# Substitutions in a nanobody against D,D-heptose 1,7-bisphosphate phosphatase

The surface this nanobody covers on a Bacteroidota/Chlorobiota D,D-heptose 1,7-bisphosphate phosphatase is built from helices, loops and a little strand, with hydrophobic side chains lying among charged ones.

Target sequence: MNKIAVFLDRDGIVNERIIDDYVKTIDDFVFIEDFFETFRIIHDFGALTFLVTNQQGVGKKLMTVKDLSIIHNQMNLILKKKCGANFTEIFFCPSLDEDNDFRRKPNPGMILEAIEKYKLIPEKCIIIGDSKSDILSGKSAKIKTIYIGEVNSEVSSSDYKFKNHKELNSNLEVILSELLL

Starting nanobody: DVQLVESGGGLVQAGGSLRLSCAASGFTFDDDLEYWGRQAPGKGREWVSGITYKLRLTAYASSVKGRFTISRDNAKNTLYLQMNNLKPEDTALYYCARIVEFIGGGIPYYEQHWGQGTQVTVSS

Computed backbone of the complex, before any changes:
């Protein structure tokens, strides 16, 4: 059975961004409260969920891959408690921006990796992000895109645009139903 | 040990075509990501086109979309890049690359492997 898949950025979508710094510990990771409803809508729809996150803090040696794993395990535990589900799989890229790693957004490598591994259909996939790198990554992988934030010329090509999670949540089930067609 | 050997580069006039090949040895192709990148003089590396091994899903950088076509021949363990309508700005060292996943202690690690590259020079 071909399932819908939703790709999610971490910082700014799942958790609050830290200005000019990185989420390096469990204490740094603060959920965006409205994300819990977003995740529940996706789960209740029966979609697979994938986190796709650039984690340059690892490449800068400000934290380790093990540190990141601890954060993500706690994130999934809280999601299971509050939403009844956790992520299907977490993809991260530790590379520096200057490395131009194919897996690092805006490059499509992490999305393509997930599609290949789970035998997904790109036309039934969608990414939700808060930056142009998320939108460009999705476009390059030929999947639908949702942008959350202040709209500007850099994200004008996104298939869907919402100001915040509350607005997204009011429209998300319809969007997911359209991917099934 | 992974070895990637590019070939097919050269000098071509603007508007011309070239076909690059990348022969690979010494690794498995299961779930690996493959791509062509390039590096122009005085500039950083940039990706050009990528392909997945099993589903053969393709992606292209906006600068080459519609002009370049990536493909692979699994029987020959070879990656190809057909480059049409070449422009002077396509002048670069072109290299193929593979991203290999290793799992140690339940934690994924990713390694990139790339060849020495093949020079493409497009004259105006």
């Amino acid at each position: 059975m071909n399932k819908i898949a939703v790709f999610l950025d971490r910082d700014g979508i799942v958790n609050e961004r830290i200005i000019d710094d990185y989420v390096k510990t469990i204490d740094d990771f603060v959920f965006i409260e409205d994300f819990f409803e977003t995740f529940r809508i996706i789960h209740d729809f029966g979609a697979l969920t994938f986190l796709v996150t650039n984690q340059q803090g690892v490449g800068k040696k400000l934290m380790t891959v093990k540190d990141l794993s601890i954060i993500h395990n706690q994130m999934n535990l809280i999601l299971k408690k509050k939403c009844g589900a956790n992520f299907t799989e977490i993809f991260f890229c530790p590379s520096l921006d200057e490395d131009n790693d194919f897996r690092r957004k805006p490059n499509p490598g992490m999305i393509l990796e997930a599609i290949e591994k789970y035998k997904l259909i790109p036309e039934k996939c969608i990414i939700i992000g808060d930056s142009k790198s998320d939108i460009l990554s999705g476009k390059s992988a030929k999947i639908k895109t949702i942008y959350i934030g202040e709209v500007n010329s850099e994200v004008s090509s996104s298939d869907y645009k919402f100001k915040n999670h509350k607005e997204l949540n009011s429209n998300l089930e319809v969007i997911l139903s359209e991917l099934l067609l | 040990d992974v070895q990637l050997v590019e070939s097919g580069g050269g000098l071509v006039q603007a508007g011309g075509s070239l076909r690059l090949s990348c022969a690979a040895s010494g690794f498995t192709f299961d779930d690996d990501l493959e791509y062509w990148g390039r590096q122009a003089p005085g500039k950083g590396r940039e990706w050009v086109s990528g392909i997945t091994y099993k589903l053969r899903l393709t992606a292209y950088a906006s600068s080459v979309k519609g002009r370049f076509t990536i493909s692979r021949d699994n029987a020959k363990n070879t990656l190809y890049l057909q480059m049409n309508n070449l422009k002077p700005e396509d002048t670069a060292l072109y290299y193929c690359a593979r991203i290999v996943e290793f799992i140690g202690g339940g934690i994924p690690y990713y390694e990139q492997h790339w060849g020495q590259g093949t020079q493409v020079t497009v004259s105006s």

All structures and effects on binding here are computational predictions, not measurements. Residues are numbered sequentially along each chain, not by an antibody scheme. Each variant is made from and compared with the running best, initially the starting nanobody.

## T52V

Problem: What happens when a methyl replaces the hydroxyl of T52 in the binder's CDR2?

Solution: Predicted affinity is much lower. Threonine rests against target L112 and E116 and hydrogen-bonds to the latter. Valine cannot form that bond, but the variant has no reliable modelled pose, so the cause is uncertain. T52 stays.

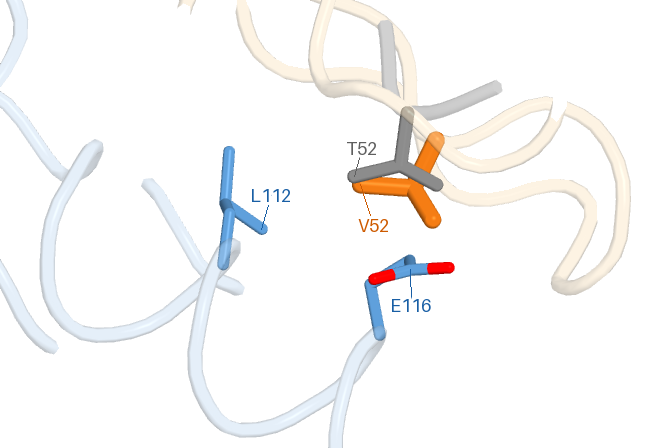
T52V beside target L112 and E116, with the old side chain gray, the new one orange and target residues blue. Here and below, any dashes link polar atoms that lie close in one sampled model; a bond that most other predictions lack is treated as absent in the text.

## D32L

Problem: How does exchanging an acidic CDR1 residue for leucine affect binding?

Solution: D32L is expected to enhance affinity greatly and becomes the running best. Aspartate has no stable contact, whereas leucine lies against target E113. A nonpolar side chain plausibly suits the carbon stem of that glutamate. Binder E101 also gains a salt bridge to target K117, and binder Y110 reaches target E89 and F91, although some CDR2 and CDR3 contacts disappear.

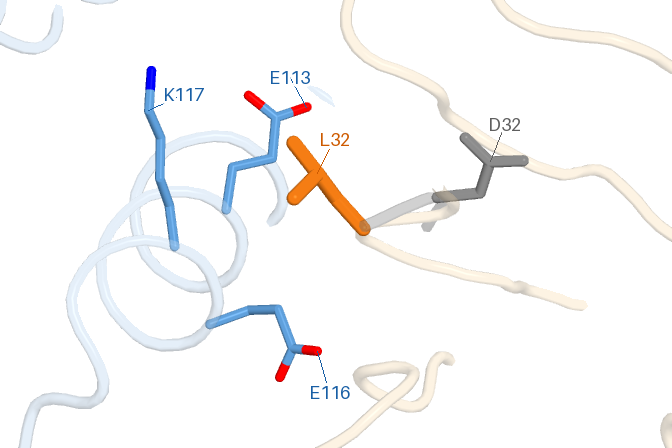
D32L with target E113, E116 and K117.

## Y110F

Problem: What follows from removing the hydroxyl of Y110 in CDR3?

Solution: The substitution is computed to be unfavorable. Phenylalanine still meets target F91 and R103 and adds E113, but tyrosine's hydrogen bond to target E89 is gone. That bond appears to be worth more than the added packing.

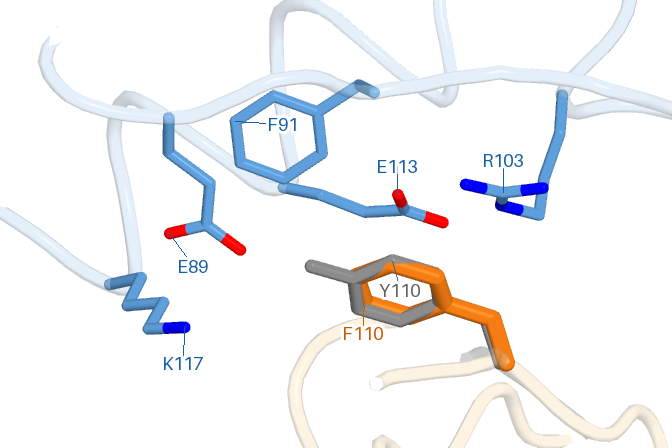
Y110F with target E89, F91, R103, E113 and K117.

## K54F

Problem: How does an aromatic ring fare in place of this CDR2 lysine?

Solution: Predicted affinity is lower. The backbone hydrogen bond to target E116 survives, and the ring adds packing there. However, binder Y110 loses target E89 and F91, and binder W47 loses target S140. These distant losses may outweigh the contacts gained.

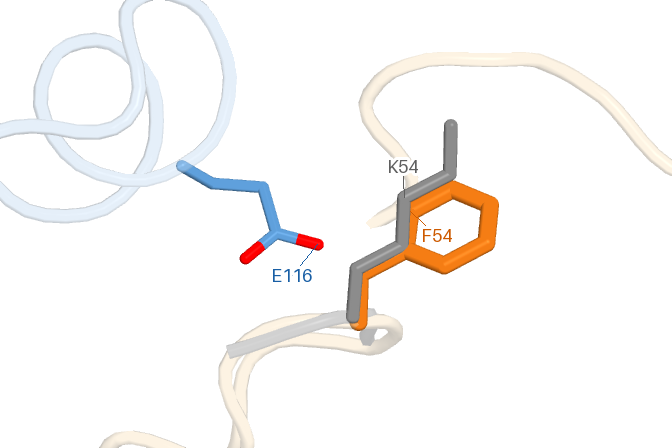
K54F with target E116.

## Y35F

Problem: What is the effect of keeping this CDR1 ring but deleting its hydroxyl?

Solution: Y35F is expected to reduce affinity sharply. Both rings sit against target F102, so the contacts do not explain the drop.

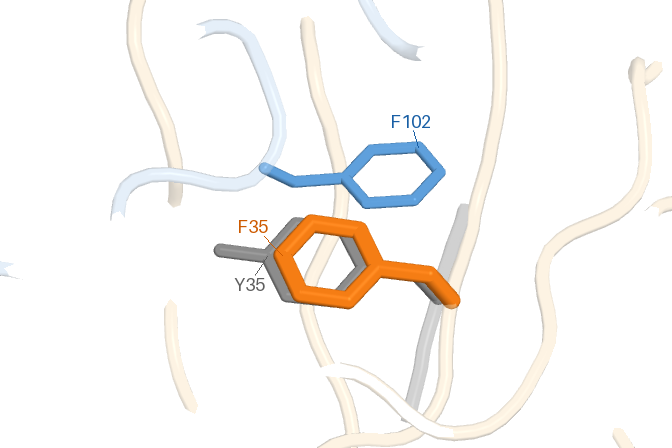
Y35F with target F102.

## L32N/Y35G

Problem: What if CDR1 takes a polar amide at 32 and loses its side chain at 35?

Solution: The pair is computed to be strongly unfavorable. Where leucine meets target E113, asparagine only grazes target E116, and glycine retains little of tyrosine's contact with target F102. Binder W47 also loses its hydrogen bond to target N107. Poorer packing is a likely cause, though neither substitution's share can be separated.

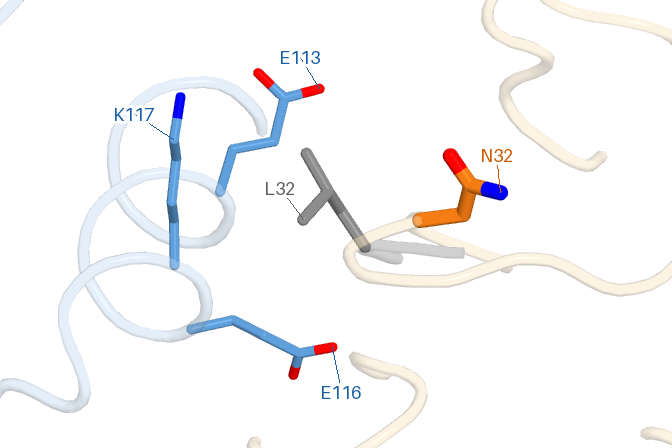
L32N with target E113, E116 and K117.

## L32Y/Y110E

Problem: How does tyrosine at CDR1 position 32 combine with glutamate at CDR3 position 110?

Solution: Predicted affinity is far lower, and the binder shifts on the target. Its Y32 merely brushes target E116, replacing leucine's contact with E113. Binder E110 keeps none of tyrosine's contacts with target E89, F91 and R103. Repulsion from E89 could contribute, but either substitution might drive the shift.

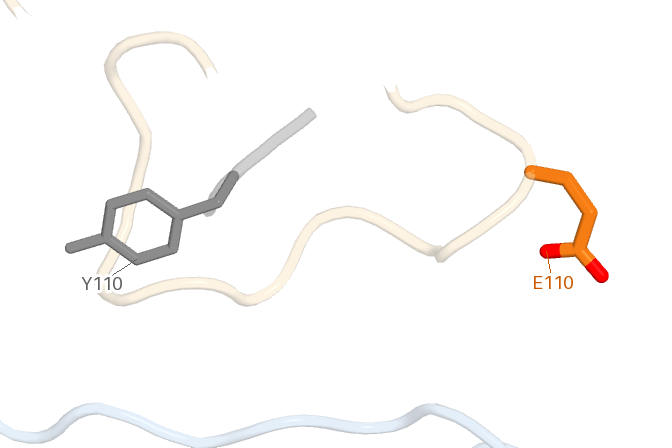
Y110E, with the old binder laid onto the new pose and no target residue near enough to draw.

## Y35V

Problem: What does a small, branched side chain do at CDR1 position 35?

Solution: Y35V is expected to reduce affinity. Valine still touches target F102, while binder W47 loses target S140 and other contacts form. Valine may cover F102 less well, but size cannot be the whole explanation, since the larger phenylalanine carries a heavier penalty.

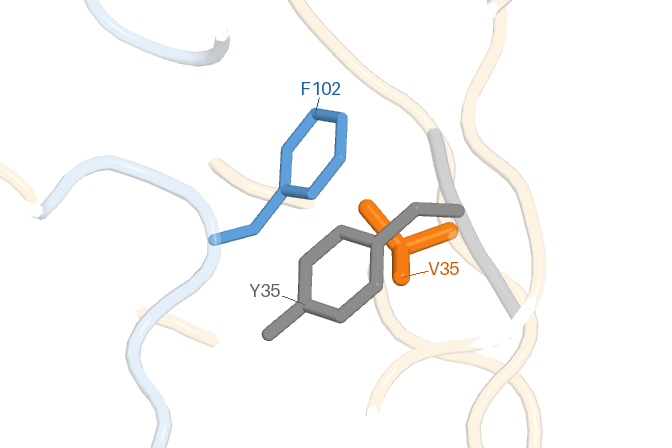
Y35V with target F102.

## G50M/I107S

Problem: What results from adding methionine in CDR2 while swapping a CDR3 isoleucine for serine?

Solution: Together they are computed to be highly unfavorable. Glycine only skims target F102, whereas methionine reaches target L112. Serine gives up isoleucine's faint contact with target S69. Binder W47 loses target S140, and binder T58 its backbone hydrogen bond to target K142. Methionine's bulk may displace these neighbors, but its effect is not isolated.

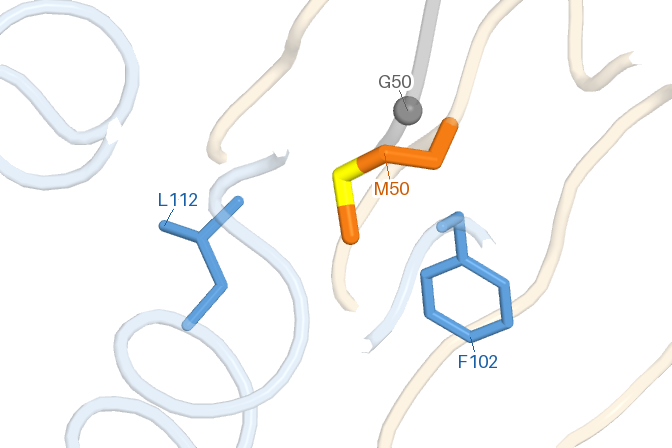
G50M with target F102 and L112.

## L32K

Problem: How does a positive charge fare at CDR1 position 32?

Solution: Predicted affinity is much lower. Despite the nearby target glutamates, lysine finds no lasting partner. Leucine's contact with target E113 vanishes, as does the salt bridge from binder E101 to target K117. Both aspartate and lysine trail leucine here, suggesting that nonpolar packing matters more than complementary charge.

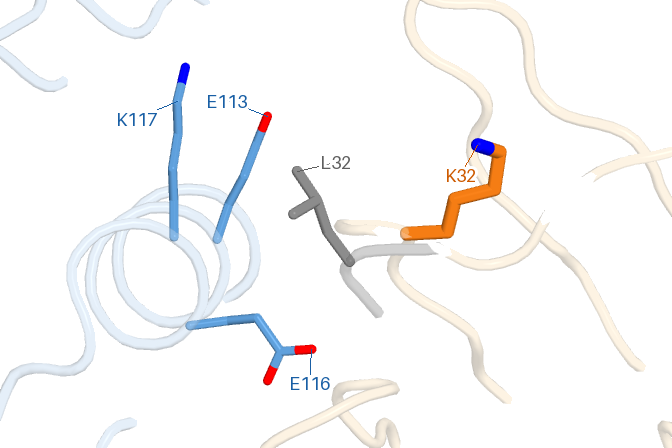
L32K with target E113, E116 and K117.

## L33V/Y53V

Problem: What happens when a CDR1 leucine and a CDR2 tyrosine both shrink to valine?

Solution: The pair is expected to enhance affinity and is carried into the running best. Binder V33 keeps target F102, L112 and E113 but releases G109. Binder V53 makes a backbone hydrogen bond to target E116, which tyrosine hardly contacts. Binder I99 regains target F102, while binder L32 loses target E113 and binder T52 its hydrogen bond to E116. Smaller side chains may let the loops settle differently, though neither substitution can be credited alone.

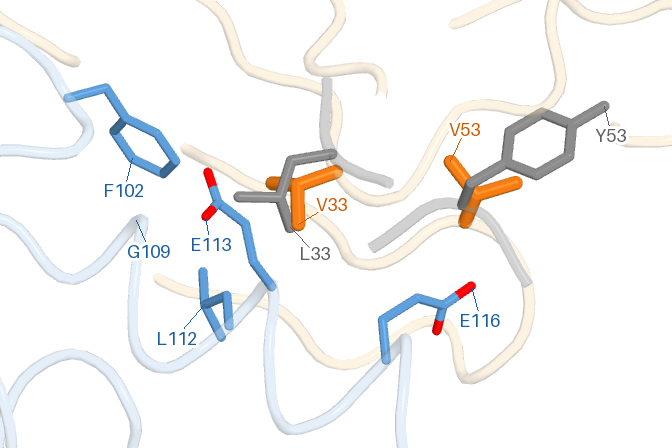
L33V/Y53V with target F102, G109, L112, E113 and E116.

## Y35P

Problem: How does the new running best respond to proline at CDR1 position 35?

Solution: The substitution is computed to be unfavorable. Proline maintains contact with target F102, but despite gains elsewhere, binder I99 loses target F102 and E113, and binder L55 loses target K119. Replacing tyrosine with a compact, backbone-restricting residue may rearrange the surrounding packing.

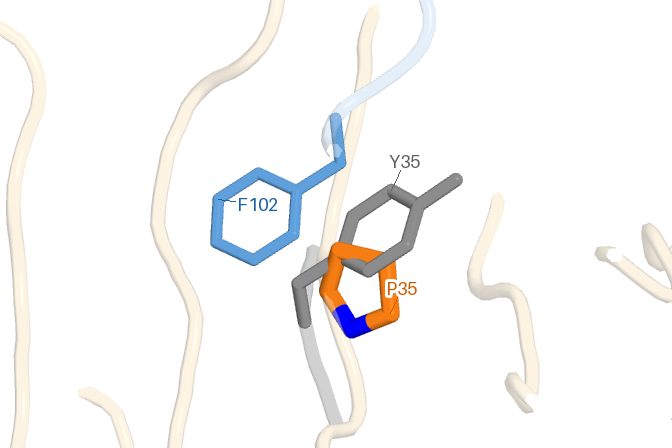
Y35P with target F102.

## T52V with V33 and V53 present

Problem: What does valine do at CDR2 position 52 now that its neighbor has changed?

Solution: Predicted affinity is again far lower. Both threonine and valine lie against target L112 and E116, and here threonine has no hydrogen bond to E116 to lose. That bond therefore cannot account for both T52V results. The hydroxyl seems to matter in a way the contacts do not reveal.

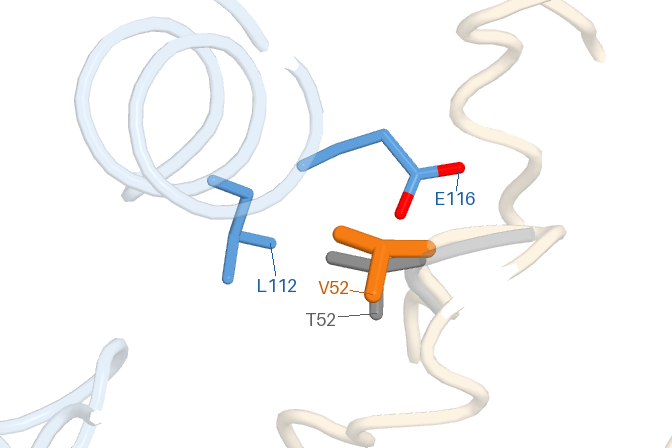
T52V with target L112 and E116.

## Y35F with V33 and V53 present

Problem: How does phenylalanine at 35 fare in the altered CDR1?

Solution: It is expected to reduce affinity greatly here too. Contact with target F102 persists, while packing is lost between binder E101 and target K117 and between binder Q112 and target R103. The repeated penalty suggests a role for the hydroxyl, although it shows no hydrogen bond to the target.

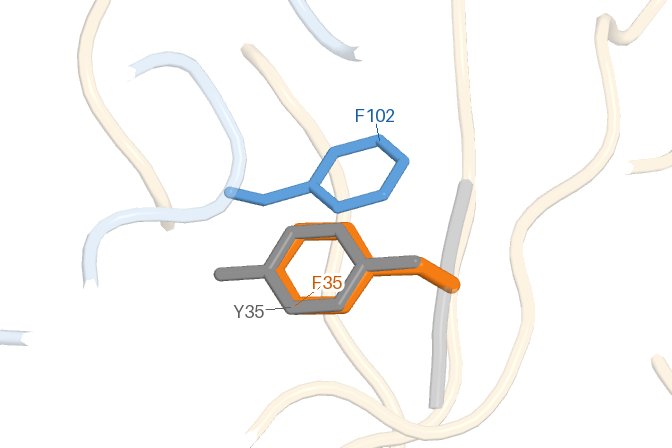
Y35F with target F102.

## Y35N/L57F

Problem: What comes of pairing asparagine in CDR1 with a larger, aromatic residue in CDR2?

Solution: Predicted affinity is lower. Binder L57 touches only target P122, whereas F57 also reaches L112, I115, A141 and K142. Binder N35 still meets target F102, but binder V33 and I99 both lose it, and binder W47 loses its hydrogen bond to target N107. Looser packing around F102 may outweigh the new contacts; the effect of L57F alone is unknown.

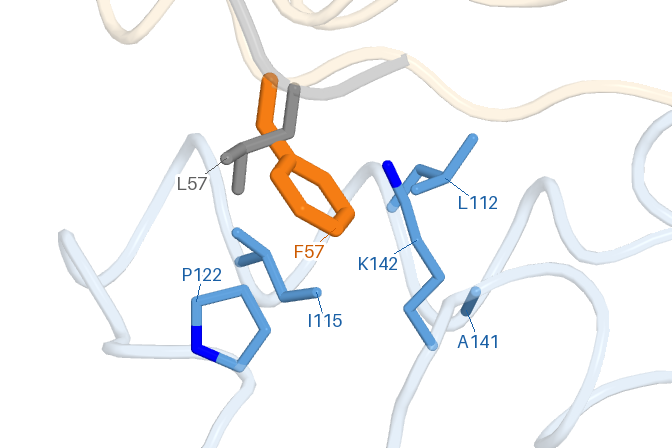
L57F with target L112, I115, P122, A141 and K142.

## P108I

Problem: What is the effect of replacing this CDR3 proline with isoleucine?

Solution: Predicted affinity is higher, making this variant the running best. Proline scarcely reaches target E89, while isoleucine rests against it. Binder I107 gains target V65 and S69, and binder Y109 also meets V65, although binder E101 loses packing against target K117. Lifting proline's backbone constraint may let CDR3 fit more closely against the target helix.

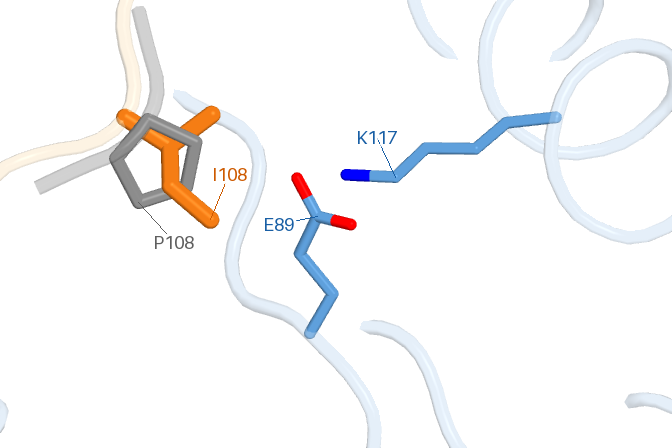
P108I with target E89 and K117.

## D32L/L33V/Y53V/P108I

The best design overall carries these four substitutions. Its interface is modelled with confidence, and its predicted affinity is much higher than that of the starting nanobody.

Final sequence: DVQLVESGGGLVQAGGSLRLSCAASGFTFDDLVEYWGRQAPGKGREWVSGITVKLRLTAYASSVKGRFTISRDNAKNTLYLQMNNLKPEDTALYYCARIVEFIGGGIIYYEQHWGQGTQVTVSS

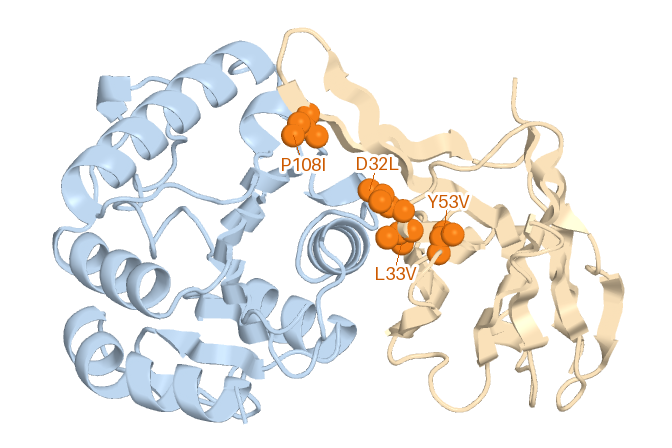
The final complex, with the target pale blue, the binder pale orange and side chains that differ from the start as orange spheres.

## What this target wants from a binder

The predictions favor hydrophobic cover for target F102, supplied by binder V33, Y35, I99 and framework W47. Tyrosine is preferred at 35, where every variant that replaces it has lower predicted affinity.

Along the target helix bearing L112, E113, E116 and K117, they favor nonpolar leucine at binder position 32, threonine at 52, and valines at 33 and 53 as a pair. Polar contacts there include CDR2 backbone hydrogen bonds to target E116 and a salt bridge from binder E101 to target K117. In CDR3, they favor isoleucine over proline at 108, and a tyrosine at 110 that can hydrogen-bond to target E89.

The predictions argue against either charge at binder position 32, phenylalanine at 54, the G50M/I107S pair, and removing the hydroxyl at 35, 52 or 110. They also favor judging the interface as a whole, since added packing at one position can come with losses elsewhere.